Side-chain replacements in a minibinder against a RiboL-PSP-HEPN protein

The target is a RiboL-PSP-HEPN domain-containing protein from Bacteroidota.

Target sequence: MDFTHDKFISDSNEFWKLFSIIQKFPPLHNTIKADFKTLLDLTEFHKNDEAKFKMLCRTCIRNLFSLIEADIYYYNLFDSYQDYDDRHKFFDKFKKTFKQICKTWNREKLQEEYFQTKLNDLKEIKDFRDKLTHPKEIKHIIVPTEDIFNKVKKVFNDYDTFISTIMSNFFFSTQLPL

Starting binder sequence: GPTIEEVEEMIEEVREQIRIYTVLFQRAEAAGDDEEAQASFDEIHELFKELQILLRTLRALKDAEEAQ

Predicted complex (target, then binder):
Amino acid sequence: MDFTHDKFISDSNEFWKLFSIIQKFPPLHNTIKADFKTLLDLTEFHKNDEAKFKMLCRTCIRNLFSLIEADIYYYNLFDSYQDYDDRHKFFDKFKKTFKQICKTWNREKLQEEYFQTKLNDLKEIKDFRDKLTHPKEIKHIIVPTEDIFNKVKKVFNDYDTFISTIMSNFFFSTQLPL
Amino acid sequence: GPTIEEVEEMIEEVREQIRIYTVLFQRAEAAGDDEEAQASFDEIHELFKELQILLRTLRALKDAEEAQ
Repeated sequence: MDFTHDKFISDSNEFWKLFSIIQKFPPLHNTIKADFKTLLDLTEFHKNDEAKFKMLCRTCIRNLFSLIEADIYYYNLFDSYQDYDDRHKFFDKFKKTFKQICKTWNREKLQEEYFQTKLNDLKEIKDFRDKLTHPKEIKHIIVPTEDIFNKVKKVFNDYDTFISTIMSNFFFSTQLPL
Repeated sequence: GPTIEEVEEMIEEVREQIRIYTVLFQRAEAAGDDEEAQASFDEIHELFKELQILLRTLRALKDAEEAQ
């Protein structure tokens, strides 16, 4: 859906739908993110318990992409790219989604910087997540190391910085007015 | 016509007004004040129309600058 489409904004019923999405997205995003941060803290706490560390790190990798996929889905309810289909490959959806939303809100420089400098790290962690999803033998299940966990934290922090800047420009706080 | 910087400032002012009225809308809904909630929603809607115009203006100004 194109945010700039006149019918969507001019029709009060269509605007109500847009406004409802704008109000629902931040609480959902913040809830999923808070759960993920708790997983990061638990994983850190259990670094010296090899079995727990490995299991929690794998869980962090899975849940990182659950957060990002939820964000992609919600942005495409609000400001979809042309021919959006939830079945598209993850990085095709990711790139098209954030190109569209950043173009709408004049954040192309932010989007270009993230794609150029951070996206390859995200792709590396996605490869680990894919191996976790389709194991055929025990050797296909990744064995997380502290280096992998540190990269998961970096990838999350980079994404969180990127998405938080975008969200602060689109979505509004429940804080008290003047 | 306005400069890129002037349009960016107008956009931030409109975003702040939308934020204020969104809080007023949420409070009116929580209080069951349907009349105030509707008034706040109508103002938010008008502010979004204004924001849409400003975003289009900003895009046009940036495109014109890049063409030089």

Every structure and outcome here is a computed view of the interface, not a laboratory measurement.

1. Q: Is the binder variant Arg19Ile, Phe25Leu, Leu55Asn predicted to be affinity-enhancing, affinity-reducing or neutral? A: Affinity-reducing. No reliable binding arrangement emerges. In the binder's first helix, Arg19 only grazes the target and Phe25 rests on target Trp16 and Phe19; in the second, Leu55 meets target Trp105. Losing hydrophobic cover for these rings may be the cost, though no single replacement can be blamed. The starting sequence remains the working design.

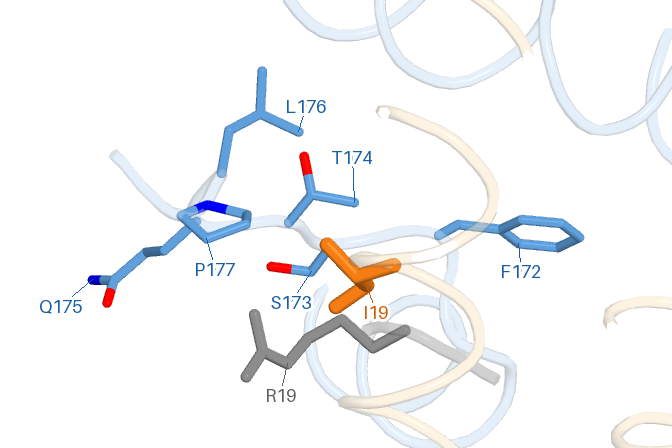
Binder Arg19Ile near target Phe172, Ser173, Gln175 and Leu176, with the old side chain gray, the new one orange and target residues blue. Dashes in these pictures mark polar contacts in a single prediction; the text counts only contacts that most of the models share.

2. Q: True or false: Ile18Met would boost the binder's predicted affinity. A: True, it goes up. Ile18, in the first helix, has no stable target contact, whereas methionine reaches target Phe171, plausibly because its longer, flexible chain can settle against the ring. Binder Phe48 also gains contact with that ring, although binder Val23 loses target Leu176. Ile18Met enters the working design.

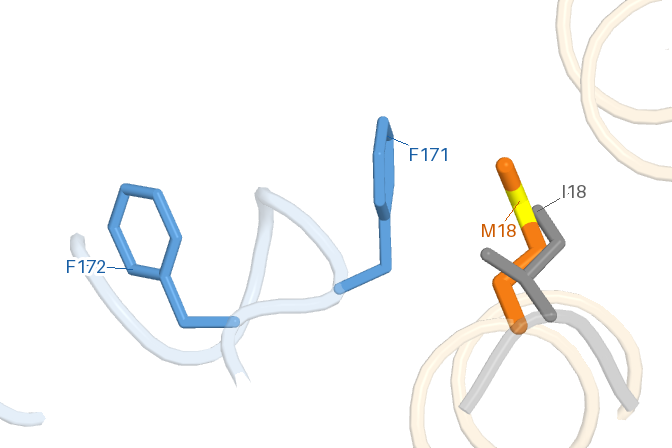
Binder Ile18Met beside target Phe171 and Phe172.

3. Q: Is Thr57Gln a neutral change as far as modelled binding goes? A: Yes, about neutral. Neither polar side chain engages the target consistently from this second-helix position. A hydrogen bond appears between binder Arg56 and the backbone of target Asp6, without evident benefit. Thr57 stays.

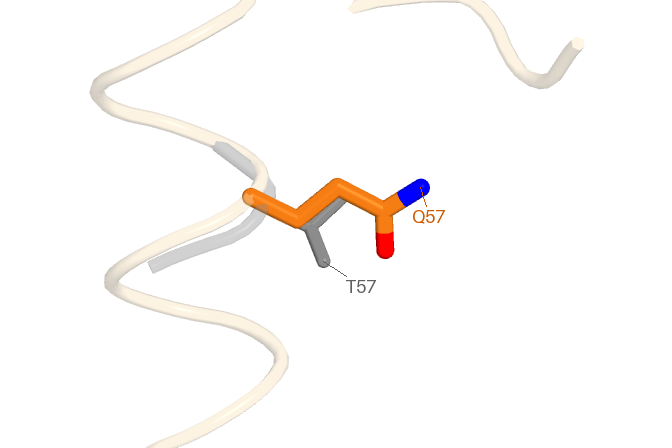
Binder Thr57Gln, with no target residue near enough to draw.

4. Q: Is the Arg19Val, Phe25Leu, Leu51Ala variant expected to bind better than, worse than or the same as the working design? A: Far worse. The binder can no longer be placed with confidence. Valine cannot reproduce Arg19's hydrogen bond to the backbone of target Ser168, leucine removes the ring facing target Trp16 and Phe19, and alanine shortens a second-helix residue that brushes target Trp105. Phe25Leu also appears in the first variant, which casts suspicion on it without isolating it. None is kept.

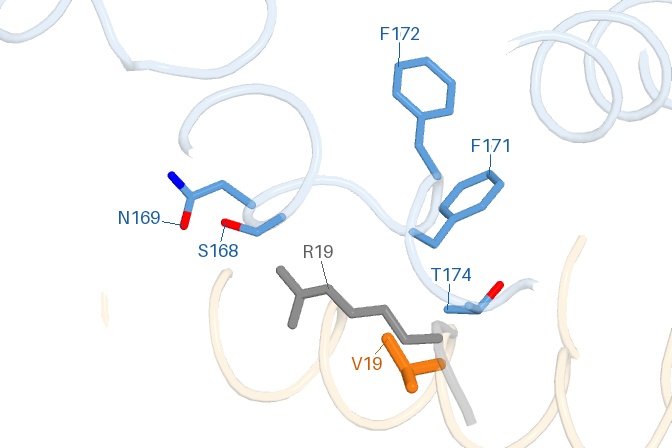
Binder Arg19Val near target Ser168, Asn169 and Phe171.

5. Q: Hypothetically, would Arg15Tyr, Thr22Ser and Arg56Lys together make predicted binding worse or better? A: Neither. In the first helix, Tyr15 removes a positive charge near target Arg107 and lies against that residue, Trp105 and Asn169. However, Ser22 gives up threonine's hydrogen bond to the backbone of target Phe171 and only skims target Phe19, while Lys56 in the second helix loses already faint contacts. Gains and losses may cancel, and the working design stands.

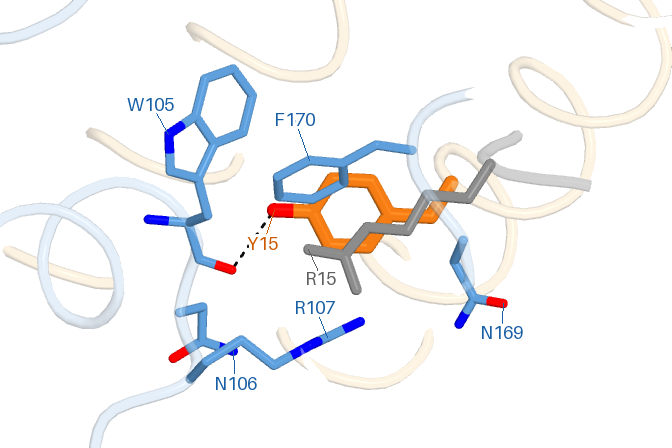
Binder Arg15Tyr among target Trp105, Arg107 and Asn169.

6. Q: I'm curious: does Lys49Trp leave the target bound more firmly in the prediction? A: No, far less firmly. Lys49, on the second helix, lies against Ser10 in a target loop. A bulky indole may not fit there, or the lost charge may matter, but there is no dependable model of the variant complex to show which. Lys49 stays.

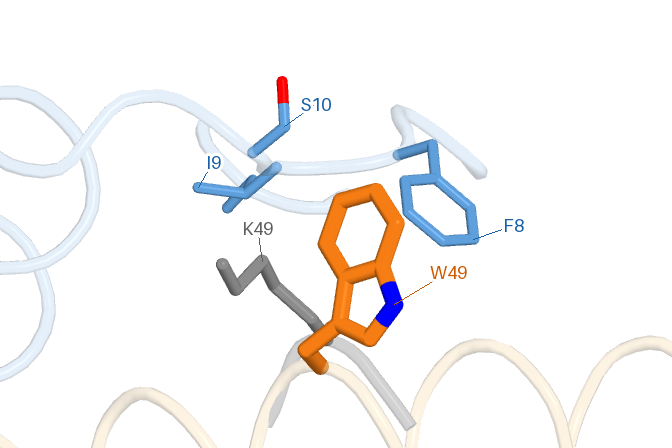
Binder Lys49Trp beside target Phe8, Ile9 and Ser10.

7. Q: How would you classify the computed effect of Lys49Asp, Leu55Met and Arg56Asp: affinity-enhancing, affinity-reducing or neutral? A: Strongly affinity-reducing. No convincing complex forms. Beforehand, binder Lys49 touches target Ser10, Leu55 meets target Trp105, and Arg56 brushes target Thr4, His5 and Phe8. Two charge reversals beside a target loop carrying Asp6 and Asp11 could cause repulsion, though the three effects are not separated. All are discarded.

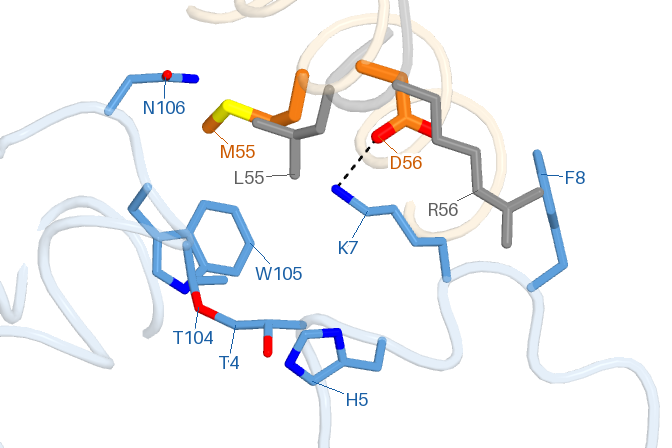
Binder Leu55Met and Arg56Asp near target Thr4, His5, Phe8 and Trp105.

8. Q: True or false: Val23Leu would raise the expected affinity. A: False; it stays about level. This first-helix side chain trades contact with target Ser173 for Leu176, and binder Thr22 picks up target Phe172. The target's terminal loop seems to accept either aliphatic residue. Val23 is retained.

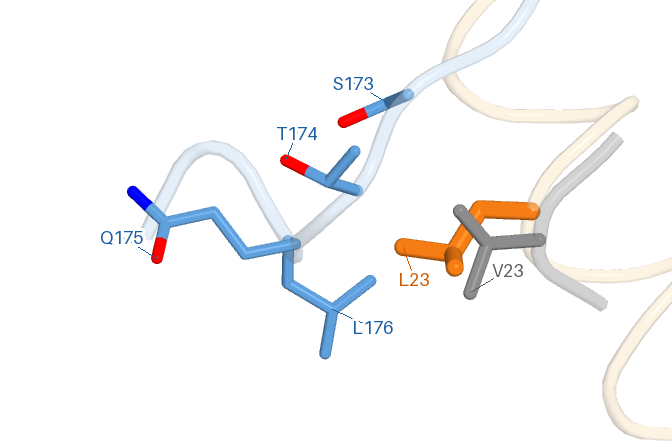
Binder Val23Leu alongside target Ser173 through Leu176.

9. Q: Is the combination Val14Thr, Arg15Leu, His45Phe neutral for predicted binding? A: No, it's beneficial. Binder Leu15 nestles against target Trp105, Asn169 and Phe170, giving up arginine's hydrogen bonds but also its likely repulsion from target Arg107. On the second helix, Phe45 exchanges a hydrogen bond to the backbone of target Ser10 for broader contact across Ser10, Asp11, Ser12 and Phe15. Binder position 14 has no lasting contact either way. Better nonpolar fit is a plausible reason, but the credit belongs to the set, and all three join the working design.

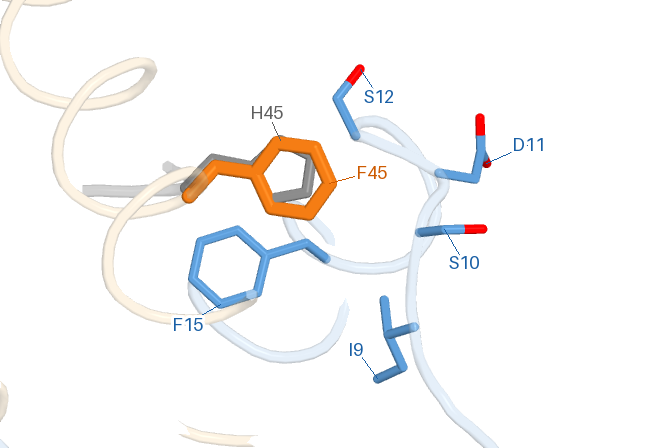
Binder His45Phe near target Ser10, Asp11, Ser12 and Phe15.

10. Q: Can you tell me whether Phe41Leu is better, worse or the same for modelled binding? A: Worse. From the second helix, Phe41 spans target Phe15, Trp16 and Phe19. Leucine no longer reaches Phe15, and binder Phe25 also loses target Trp16. This aromatic cluster appears to need the larger, flat ring, so Phe41 stays.

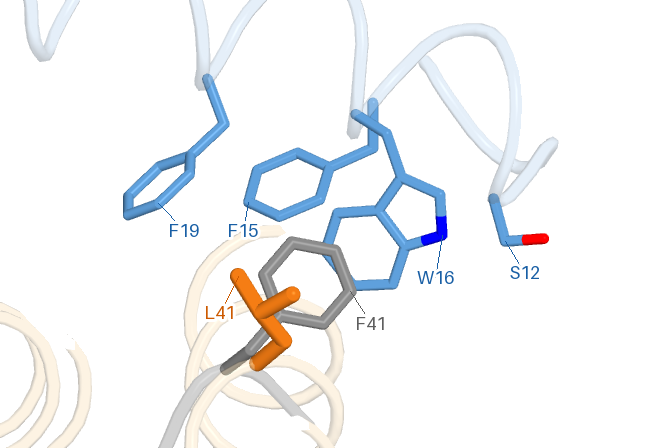
Binder Phe41Leu facing target Phe15, Trp16 and Phe19.

11. Q: Would Arg59His be expected to make this a worse binder or a better one? A: Neither better nor worse. Late in the second helix, arginine's salt bridge with target Glu108 gives way to contact with target Thr4 and a hydrogen bond to the backbone of target Lys103. These may compensate, or the bridge may contribute little. Arg59 remains.

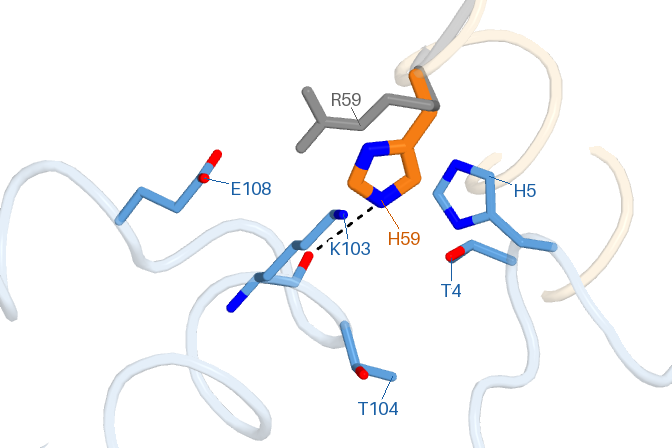
Binder Arg59His near target Thr4, Lys103 and Glu108.

12. Q: I'd appreciate your insight: is Val23Tyr predicted to hold the target more firmly than the working design does? A: No, about as firmly. Tyrosine keeps valine's contact with target Leu176 but not Gln175, while binder Leu15 and Arg19 lose target Phe170. As with leucine, extra bulk here seems to bring no advantage, and Val23 stays.

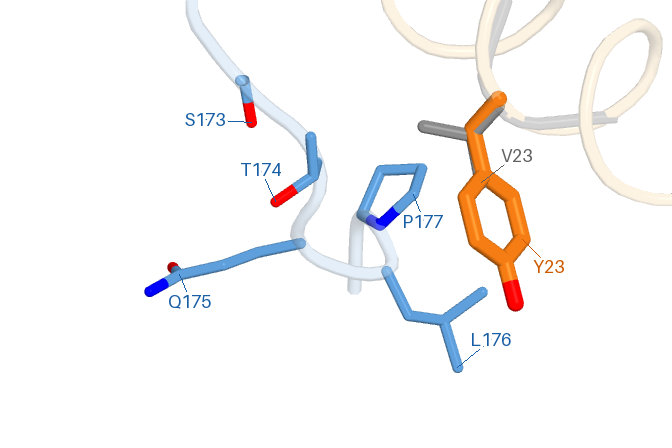
Binder Val23Tyr alongside target Ser173 through Pro177.

13. Q: Should Leu55Glu be classed as enhancing, reducing or neutral for computed affinity? A: Neutral. Leu55 now only grazes target Thr104 and Trp105, whereas glutamate lies against Trp105, hydrogen-bonds to Asn106 and forms a salt bridge with Arg107. Yet binder Glu12 loses its own bridge to target Arg107, and binder Arg19 leaves target Asn169 and Phe170. The new interactions may simply substitute for old ones. The replacement is not carried forward.

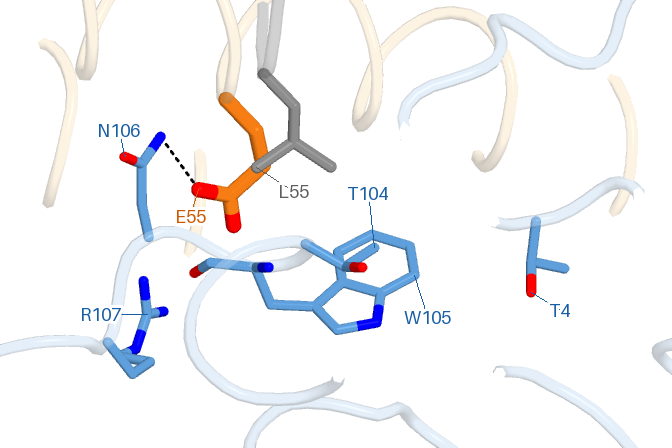
Binder Leu55Glu beside target Trp105, Asn106 and Arg107.

14. Q: True or false: Leu58Val would boost predicted affinity. A: True, it rises. Leucine, on the second helix, rests against target Asn106, which the shorter valine scarcely reaches. Elsewhere, binder Lys49 gains target Phe8 and binder Val23 loses target Leu176. Less hydrophobic bulk beside a polar loop residue might help, but the contacts do not clearly explain the gain. Val58 joins the working design.

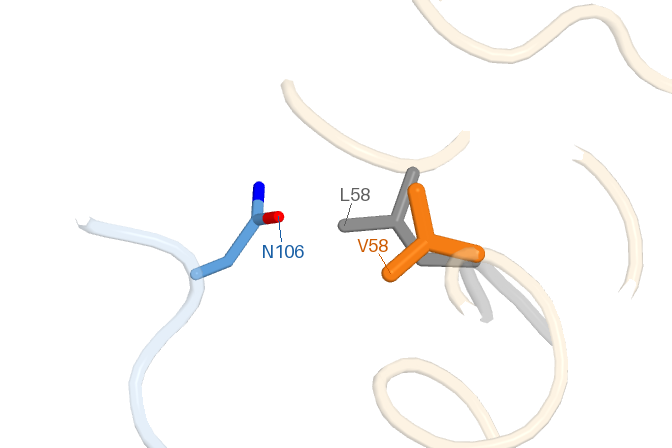
Binder Leu58Val next to target Asn106.

15. Q: Are Thr22Met, Ile44Tyr and Arg56Lys together neutral as far as computed binding goes? A: No, they're detrimental. Met22 extends from target Phe19 to Ile22 and Gln23, and second-helix Tyr44 keeps isoleucine's partners, target Phe15 and Phe19. Lys56, however, loses arginine's hydrogen bond to the backbone of target Lys7 and most of its contact with Phe8. Binder Leu15 and Phe25 also slip off target Trp105 and Trp16, respectively. Added bulk may unsettle the fit; Arg56Lys appears in a neutral variant too, so its role is uncertain. None is adopted.

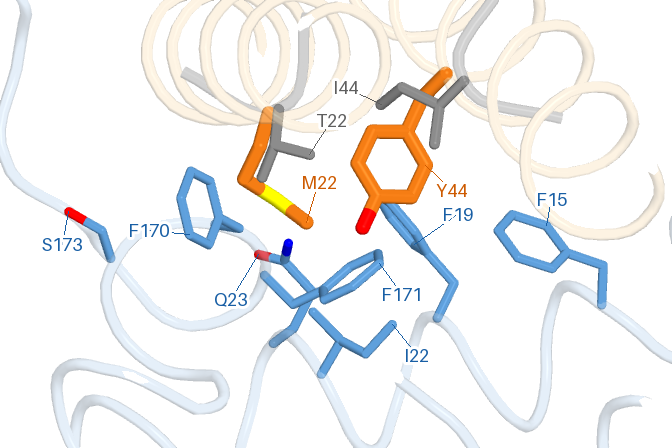
Binder Thr22Met and Ile44Tyr near target Phe15, Phe19, Ile22 and Gln23.

16. Q: Is Glu66Ala better than, worse than or the same as the working design for predicted binding? A: About the same. This position near the end of the second helix makes no consistent target contact with either side chain, so its charge probably matters little. Binder Val23 gains target Thr174 to no clear effect, and Glu66 stays.

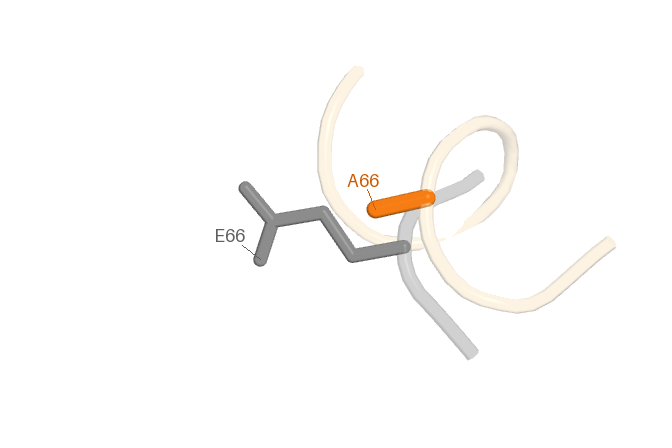
Binder Glu66Ala, with no target residue close enough to show.

The best design overall carries Val14Thr, Arg15Leu, Ile18Met, His45Phe and Leu58Val. Its interface is modelled with confidence, and it is predicted to bind far better than the starting binder.

Final sequence: GPTIEEVEEMIEETLEQMRIYTVLFQRAEAAGDDEEAQASFDEIFELFKELQILLRTVRALKDAEEAQ

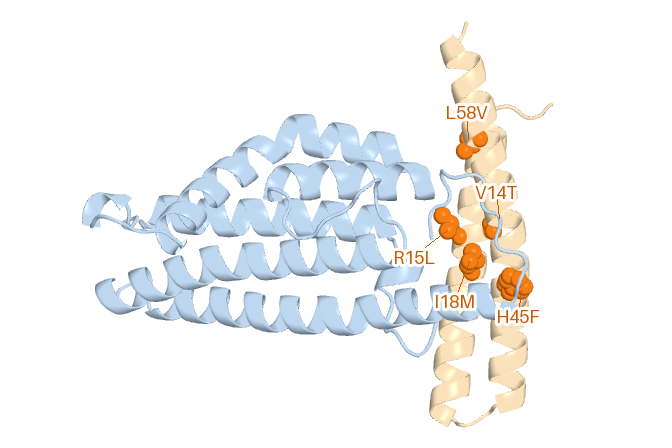
The whole final complex, with the target pale blue, the binder pale orange and side chains that differ from the start as orange spheres.

The predictions favor a binder that covers the target's Phe15, Trp16 and Phe19 with aromatic and aliphatic side chains: phenylalanines at binder positions 25, 41, 45 and 48, supported by Thr22 and Ile44. Binder leucines 15, 51 and 55 cover a second patch at target Trp105, although position 55 also accepts glutamate. Methionine at 18 and valine at 58 each help as single replacements, even though neither holds a firm contact in the final model; Leu15 and Phe45 are supported only as part of a set.

Around these patches, the favored design pairs binder Glu12 with target Arg107, binder Gln26 with target Gln23, and binder Glu8 and Lys62 with target Asn106. The binder's long polar Lys49, Gln52 and Arg56 line the target loop around Phe8. The replacements tried at binder positions 23, 57, 59 and 66 make little difference. The predictions argue against leucine at 41 and tryptophan at 49 and, less certainly because the evidence comes from combined replacements, against aliphatic substitutes for Arg19 and Phe25, acidic residues at 49 and 56, and extra bulk at 22 and 44.